# Designing a minibinder for RimM

The target is the ribosome maturation factor RimM from Actinomycetes.

Target sequence: MQVQVARIGKPHGIRGEVTVELFTDAPEERFVRGVIFNTQEHGELTVNQARWNKDTLLLGFAEVPDRNRAEELRGTKLFIETADVEDETEEGWYEHELVGLEVRLAGRKIGVVSALRVMPVQDLLVVTTDDGEEVLVPFVDEIVPEVDPEQGFVLVTPPDGLFELNRESQDGAAD

Starting binder: QSSSSSSRYFNKNKNFGKSDDDEELEKFIKEHYEEVKESLEEEGDYSEEYIEKMMNNLKQVFDAILQRRKERRERERQQ

Computed backbone of the complex, before any changes:
């Protein structure tokens, strides 16, 4: 059974992203990487990016590499087969579970997760350090080995100096 | 203002976590560097100097990821 979930609007940028008019009240469940939408005239479109620009959802598709193709798709209705909904299990969290968590490095609090960025290749945590700087942290096991919303923290294992820039080492704290 | 619930879902270990080939990871890192820079520039809330600082910090993390995978491969080879 085909259900319309969106209609493609204007192109955004030069890499083929488009705005969309939403026909669902749960866009976060529908517009995830790897989901395939059917169209009436343009075949299947596979999501490779979903991100918010203020109040507007932007989608990128694997089949839409540039602005020219995006223009051809303006007005295209996106349908999903309800029986073909994704079943891949990836470790993930909702924004409200992550924003505000204490960021710990080697058992010490160094900042908080202040925001998140959904990106096509890799999602990022935005960490605001206790000194007020913002640091982008790729959301991967190698850098973020543990996320514990129940206890209110995330652990990070960044390269040396990322959160202790050379000019802010312990020896330089009298700066 | 959006009428959505603002409940965005964030996934760990997207393309970076799935690549075991150093050359493929380097390609993803290059793509990611560009997409992040473009995203920060499109917001218009950051100075060019601040964006450069954020991108330099991010590059350090990319280097660490590559190095840690190289070290893991060396350890496995010595068993």
């Amino acid at each position: 059974m085909q259900v319309q979930v969106a209609r493609i609007g204007k192109p955004h940028g030069i890499r083929g992203e488009v705005t969309v008019e939403l026909f669902t009240d749960a866009p976060e469940e529908r517009f995830v990487r790897g989901v395939i939408f059917n169209t009436q005239e343009h075949g299947e479109l596979t999501v490779n990016q979903a991100r918010w620009n203020k109040d507007t959802l932007l989608l990128g598709f694997a089949e839409v590499p540039d602005r020219n193709r995006a223009e051809e798709l303006r007005g295209t209705k996106l349908f999903i087969e309800t029986a073909d909904v994704e079943d891949e299990t990836e470790e993930g969290w909702y924004e409200h579970e992550l924003v505000g968590l204490e960021v710990r490095l080697a058992g010490r609090k160094i900042g908080v997760v202040s925001a998140l960025r959904v990106m096509p290749v890799q999602d990022l945590l935005v960490v605001t350090t206790d000194d007020g700087e913002e640091v982008l942290v790729p959301f991967v096991d190698e850098i973020v080995p543990e996320v514990d919303p129940e206890q209110g923290f995330v652990l990070v294992t960044p390269p040396d100096g990322l959160f202790e820039l050379n000019r802010e080492s312990q020896d330089g704290a009298a700066d | 203002q959006s009428s959505s619930s603002s409940s965005r879902y964030f996934n760990k270990n997207k393309n970076f976590g799935k690549s075991d080939d150093d050359e493929e990871l380097e390609k993803f890192i290059k793509e990611h560097y560009e997409e992040v820079k473009e995203s920060l520039e499109e917001e218009g809330d950051y100075s060019e100097e601040y964006i450069e600082k954020m991108m330099n910090n991010l590059k350090q993390v990319f280097d660490a990821i590559l190095q840690r995978r190289k070290e893991r491969r060396e350890r496995e080879r010595q068993q």

All structures and outcomes here are computed rather than measured, with each effect judged by comparing predicted interfaces.

## The N-terminal loop and the helical face

Trial 1. What happens with R8A + E35L + A64P + R72K, spread over the binder's N-terminal loop and helices 2 and 3?

Result: The variant ranks far lower than the start. Binder L35 still touches target P120 but gives up the glutamate's hydrogen bond to the target V121 backbone and its packing on M119 and V121. A8 keeps its backbone bond to target E95, and position 72 has no steady partner either way. Proline may also strain helix 3, though no single change can be blamed.

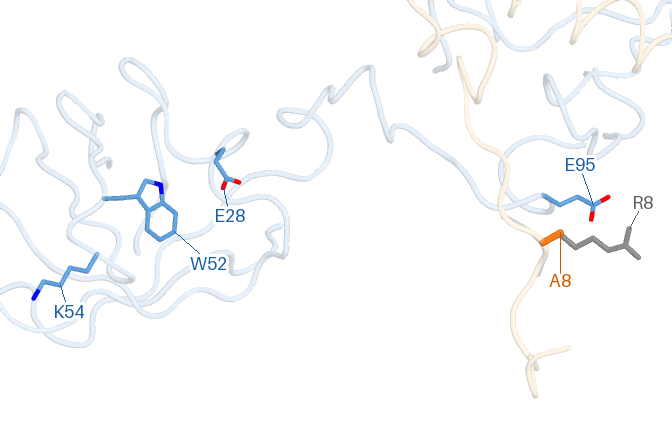
R8A near target W52 and E95, with the old side chain gray, the new one orange and target residues blue. Only one of the repeated predictions is pictured each time, with dashes for its possible hydrogen bonds; the text goes by what most predictions agree on, which may be fewer bonds.

Trial 2. How does L40E + F62S fare, putting polar side chains into helices 2 and 3?

Result: The calculation strongly disfavors it and cannot place the binder with confidence. Binder L40 and F62 only graze the target, so they may matter more for holding the binder's own helices together.

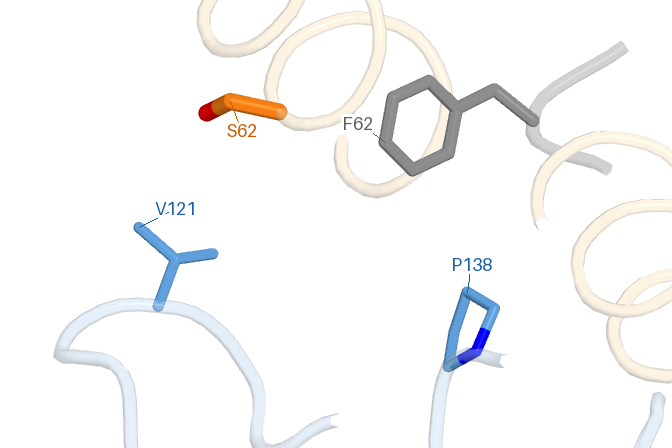
F62S, overlaid on the earlier pose, with target V121 and P138.

Trial 3. What of the milder substitutions R8Q + E35D + V36T + L58I?

Result: The variant is far inferior by the score. Binder D35 keeps the charge but loses the bond to target V121, probably for lack of reach. T36 loses target L124, I58 trades target P138 for L124, and Q8 adds target V118. Similar chemistry does not guarantee similar fit, and the start remains the running best.

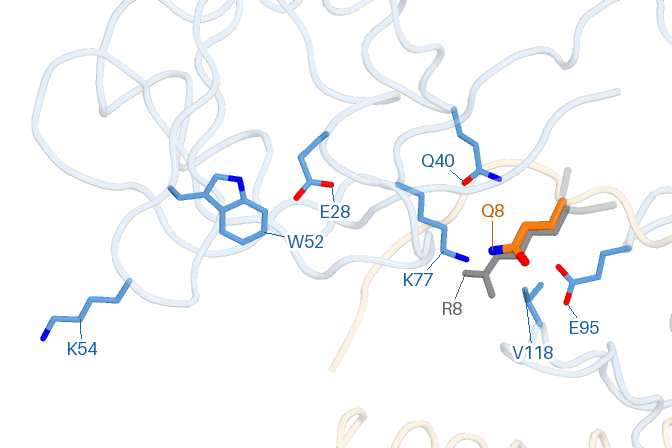
R8Q near target E95 and V118.

## Around target L136 and P120

Trial 4. What does M54Q do in helix 3?

Result: It is expected to be a stronger binder and becomes the running best. Binder Q54 packs against target L136 as methionine does, and adds hydrogen bonds to the backbone of target E134 and L136. An amide on a side chain of similar length seems well suited to this strand's exposed backbone.

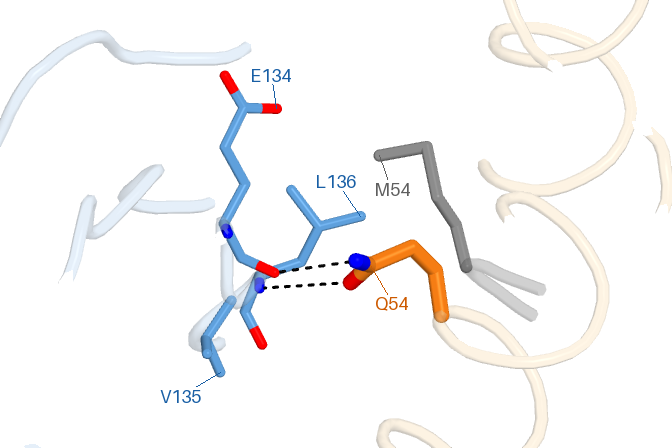
M54Q beside target E134, V135 and L136.

Trial 5. How do the aromatic rings of N11Y + L40F fare, in the loop and helix 2?

Result: The ranking is about the same, and neither change is kept. Binder Y11 retains the backbone bond to target D123 and reaches target T89, while F40 settles against target R117 and L136. The contacts do not explain why this extra packing earns nothing.

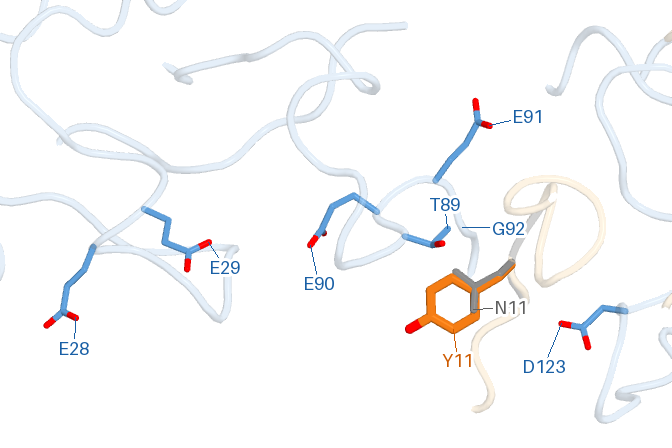
N11Y near target T89 and D123.

Trial 6. What follows from reversing a charge in helix 2 with E35K?

Result: The calculation disfavors it. Binder E35 packs along target M119 to V121 and hydrogen-bonds to the backbone of V121 and Q122, whereas K35 touches only P120. A carboxylate can accept bonds from backbone NH groups and lysine cannot, which may explain the drop.

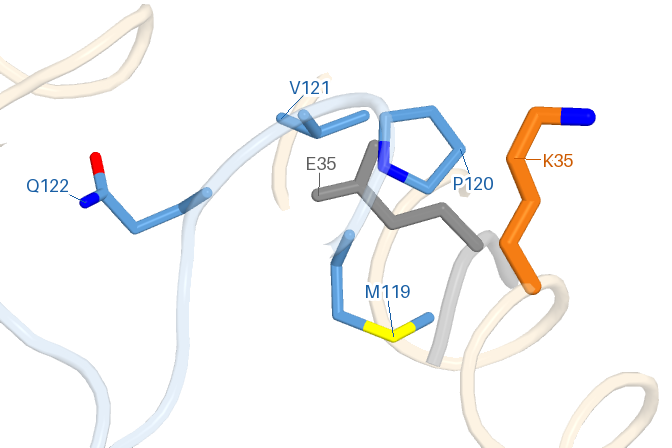
E35K beside target M119, P120, V121 and Q122.

## The target loops and the P138 patch

Trial 7. Where does K14L + Y46E + K53R + I65V rank, with changes from helix 1 through helix 3?

Result: It ranks far below the running best, and the pose moves. Binder K14 forms a salt bridge with target D123 and a hydrogen bond to the M119 backbone, while L14 merely rests on target Q122. E46 loses tyrosine's bond to target R117, and the smaller V65 loses target P138 and V140. R53 preserves the salt bridge to target E133.

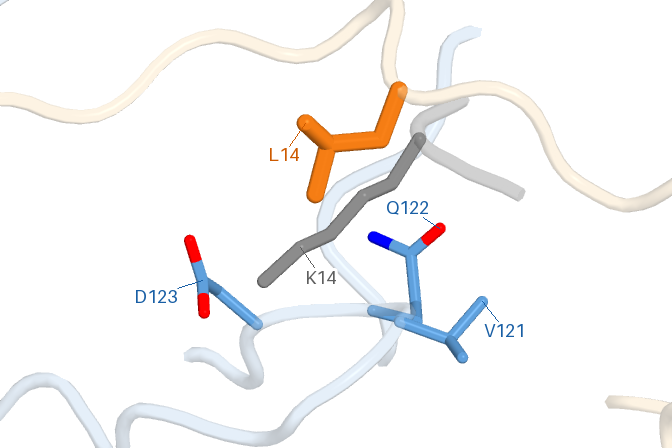
K14L with target V121, Q122 and D123, the old binder overlaid on the new pose.

Trial 8. What if the loop loses a ring and helix 3 gains one, in Y9K + V61F?

Result: The score is essentially level, so the running best stands. Binder F61 extends valine's hydrophobic contacts to target V135, V137 and P158. K9 still lies along target G92 to Y94 but loses target D25 and the bond to the G92 backbone. A gain and a loss may cancel, or both may be neutral.

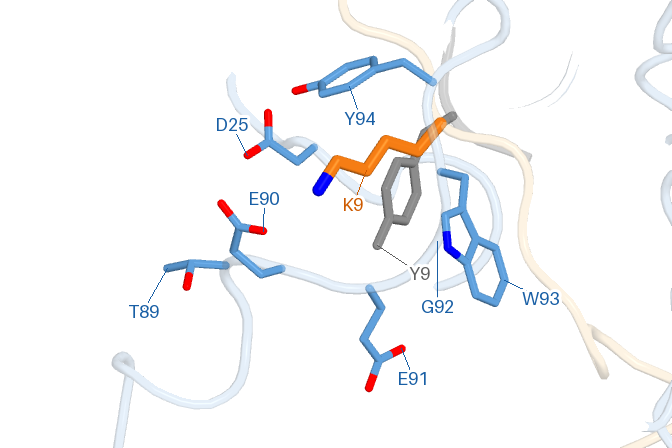
Y9K near target D25, G92, W93 and Y94.

Trial 9. How does K14Y alone fare in helix 1?

Result: It is expected to be a weaker binder. Binder Y14 lies against target Q4 and F23, abandoning lysine's contacts with target M119 and V121 to D123. The new packing apparently cannot replace a charged anchor.

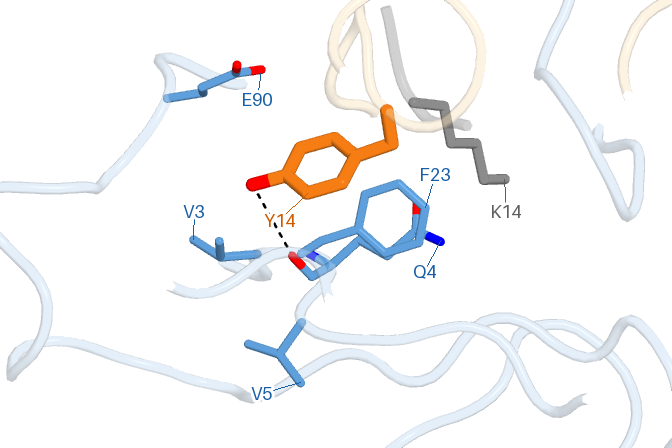
K14Y with target Q4 and F23, the old binder overlaid on the new pose.

Trial 10. What happens when the pair from trial 8 returns within R8Y + Y9K + Q60L + V61F?

Result: The variant is superior by the score, and all four changes enter the running best. Binder Y8 keeps arginine's packing on target V118 and adds a hydrogen bond to target D123. L60 packs against target P159 and L162, which glutamine only brushes, and K9 and F61 repeat their earlier contacts. Since Y9K + V61F alone is neutral, the gain seems to need R8Y, Q60L or both, perhaps working with that pair.

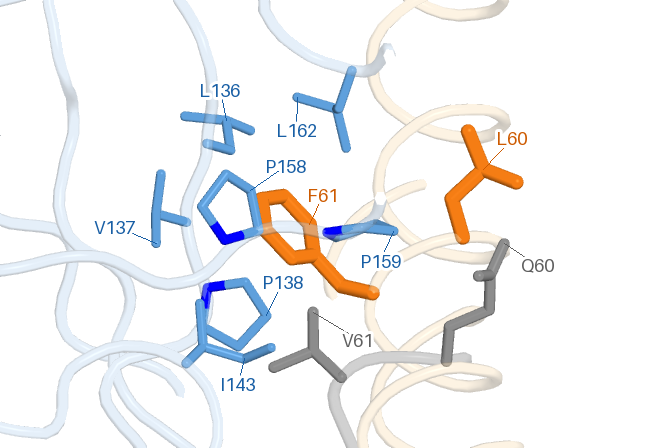
V61F and Q60L near target P138, I143, P159 and L162.

## Helix 1 and the loop before it

Trial 11. What comes of K14I + F16H + S39A + L40R, in helices 1 and 2?

Result: This set is strongly disfavored by the calculation, and the binder shifts. I14 has none of lysine's steady contacts, and H16 only skims target V121, where phenylalanine covers V121, Q122 and V140. A39 lacks the hydroxyl that bonds to target R117, and R40 loses leucine's packing on target L136. Any of these losses could contribute.

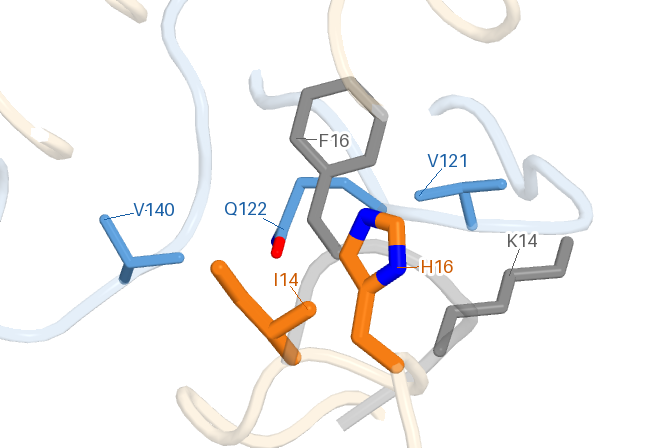
K14I and F16H with target V121, Q122 and V140, the old binder overlaid on the new pose.

Trial 12. How does F10Q + N15D + L60N + R68K compare, altering the loop and helices 1 and 3?

Result: It ranks lower. Binder Q10 keeps the backbone bond to target W93 and touches L116 and V118, but loses the ring's contacts with target E95, L98, D123 and F139. D15 loses asparagine's bonds to the backbone of target P120 and V121, N60 slips from target P159 and L162, and K68 retains most of arginine's contacts. Polar replacements probably fill the hydrophobic sites poorly, though their share is not isolated.

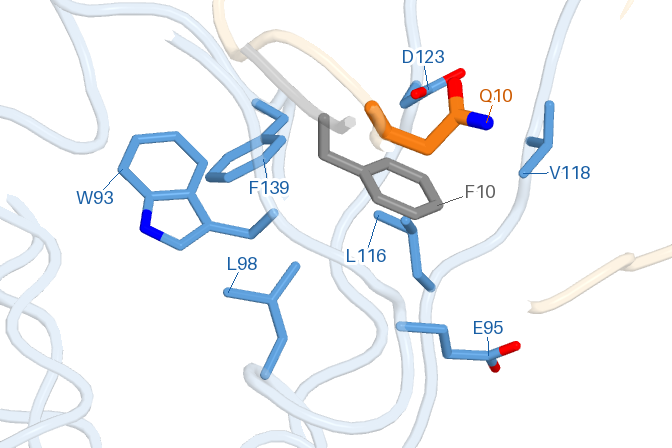
F10Q among target W93, L98, L116, V118 and F139.

Trial 13. What is the effect of N11R + E31Q, in the loop and helix 2?

Result: The calculation favors the pair, which joins the running best. Binder R11 forms a salt bridge with target E86, where asparagine has only fleeting contacts, and Q31 now packs against target V121. Binder N13 also gains bonds to the backbone of target F139 and D141. Both changes make the binder more positive, which plausibly suits this acidic target, but neither is tested alone.

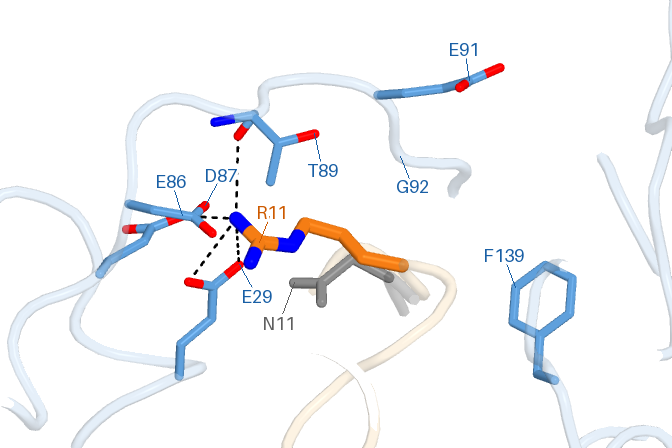
N11R near target E86 and E91, the old binder overlaid on the new pose.

## Charged side chains along the helices

Trial 14. What does exchanging one positive residue for another, R69K, do in helix 3?

Result: The variant is inferior by the score. Binder R69 forms a salt bridge with target E142, while K69 finds no lasting partner. Arginine's longer reach and broad guanidinium group may matter beyond its charge.

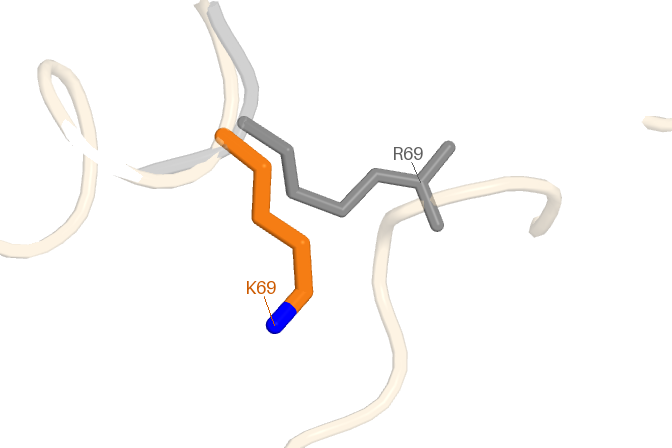
R69K, the old binder overlaid on the new pose, with no target residue near enough to draw.

Trial 15. How do aromatic rings fare in place of two helix 2 glutamates, in E35F + E43Y?

Result: The design is expected to bind more weakly, in an altered pose. Binder F35 touches target F23 and P120 but loses the bond to the V121 backbone. Y43 exchanges a salt bridge with target R117 for packing there and a bond to the V118 backbone. Binder N13 also lets go of target D141. The new contacts seem not to repay the lost polar ones.

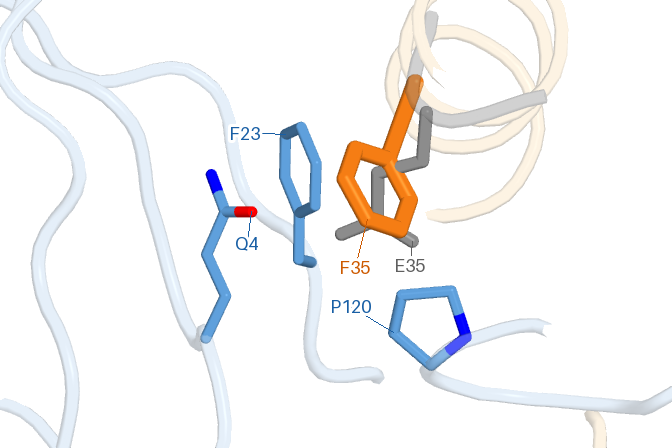
E35F with target Q4, F23 and P120, the old binder overlaid on the new pose.

Trial 16. What about a polar but uncharged residue in helix 1, K14Q?

Result: It ranks far lower. Binder Q14 loses the salt bridge to target D123 and the bond to the M119 backbone. It lies instead against target D141, which binder N13 releases. Together with the leucine, tyrosine and isoleucine variants, this suggests that position 14 needs lysine's charge and reach.

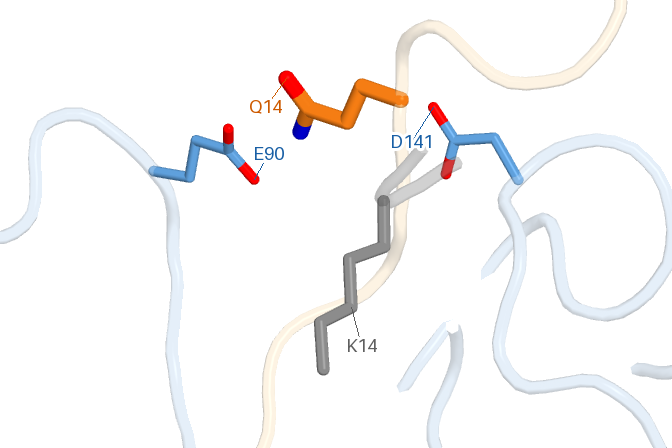
K14Q with target E90 and D141, the old binder overlaid on the new pose.

## The whole interface

The best design comes from trial 13 and carries R8Y + Y9K + N11R + E31Q + M54Q + Q60L + V61F. It ranks far above the start, with a confidently predicted interface.

Final binder: QSSSSSSYKFRKNKNFGKSDDDEELEKFIKQHYEEVKESLEEEGDYSEEYIEKQMNNLKLFFDAILQRRKERRERERQQ

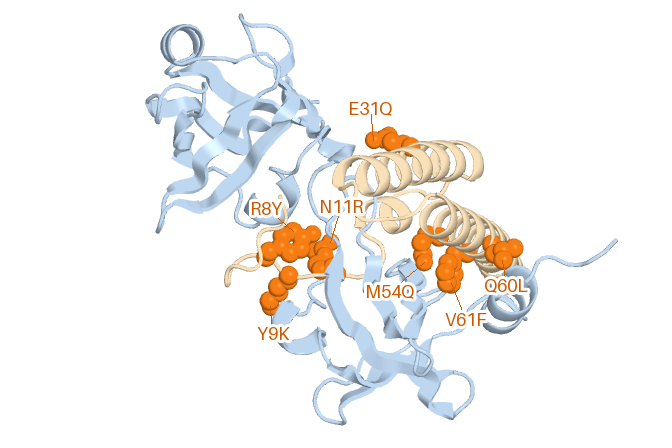
The final complex, with the target pale blue, the binder pale orange and the changed side chains as orange spheres.

The predictions favor a binder that grips the target's M119 to D123 loop with polar side chains: lysine at binder position 14, glutamate at 35 and probably asparagine at 15. They also favor glutamine at 54 for the backbone of target E134 and L136, and arginine at 69 for target E142.

Evidence from grouped changes is less certain. It supports phenylalanine at binder position 10 against target L116 and F139, and at 16 against target V121 and V140. It also supports hydrophobic side chains at 60, 61 and 65 along the target's P138, I143 and L162 patch, with Y8 and R11 reaching target D123 and E86.

The calculations advise against replacing binder K14 or E35, or shortening R69 to lysine. More tentatively, they disfavor charge at 40, a small polar residue at 62, proline within helix 3, and trading salt bridges for aromatic packing.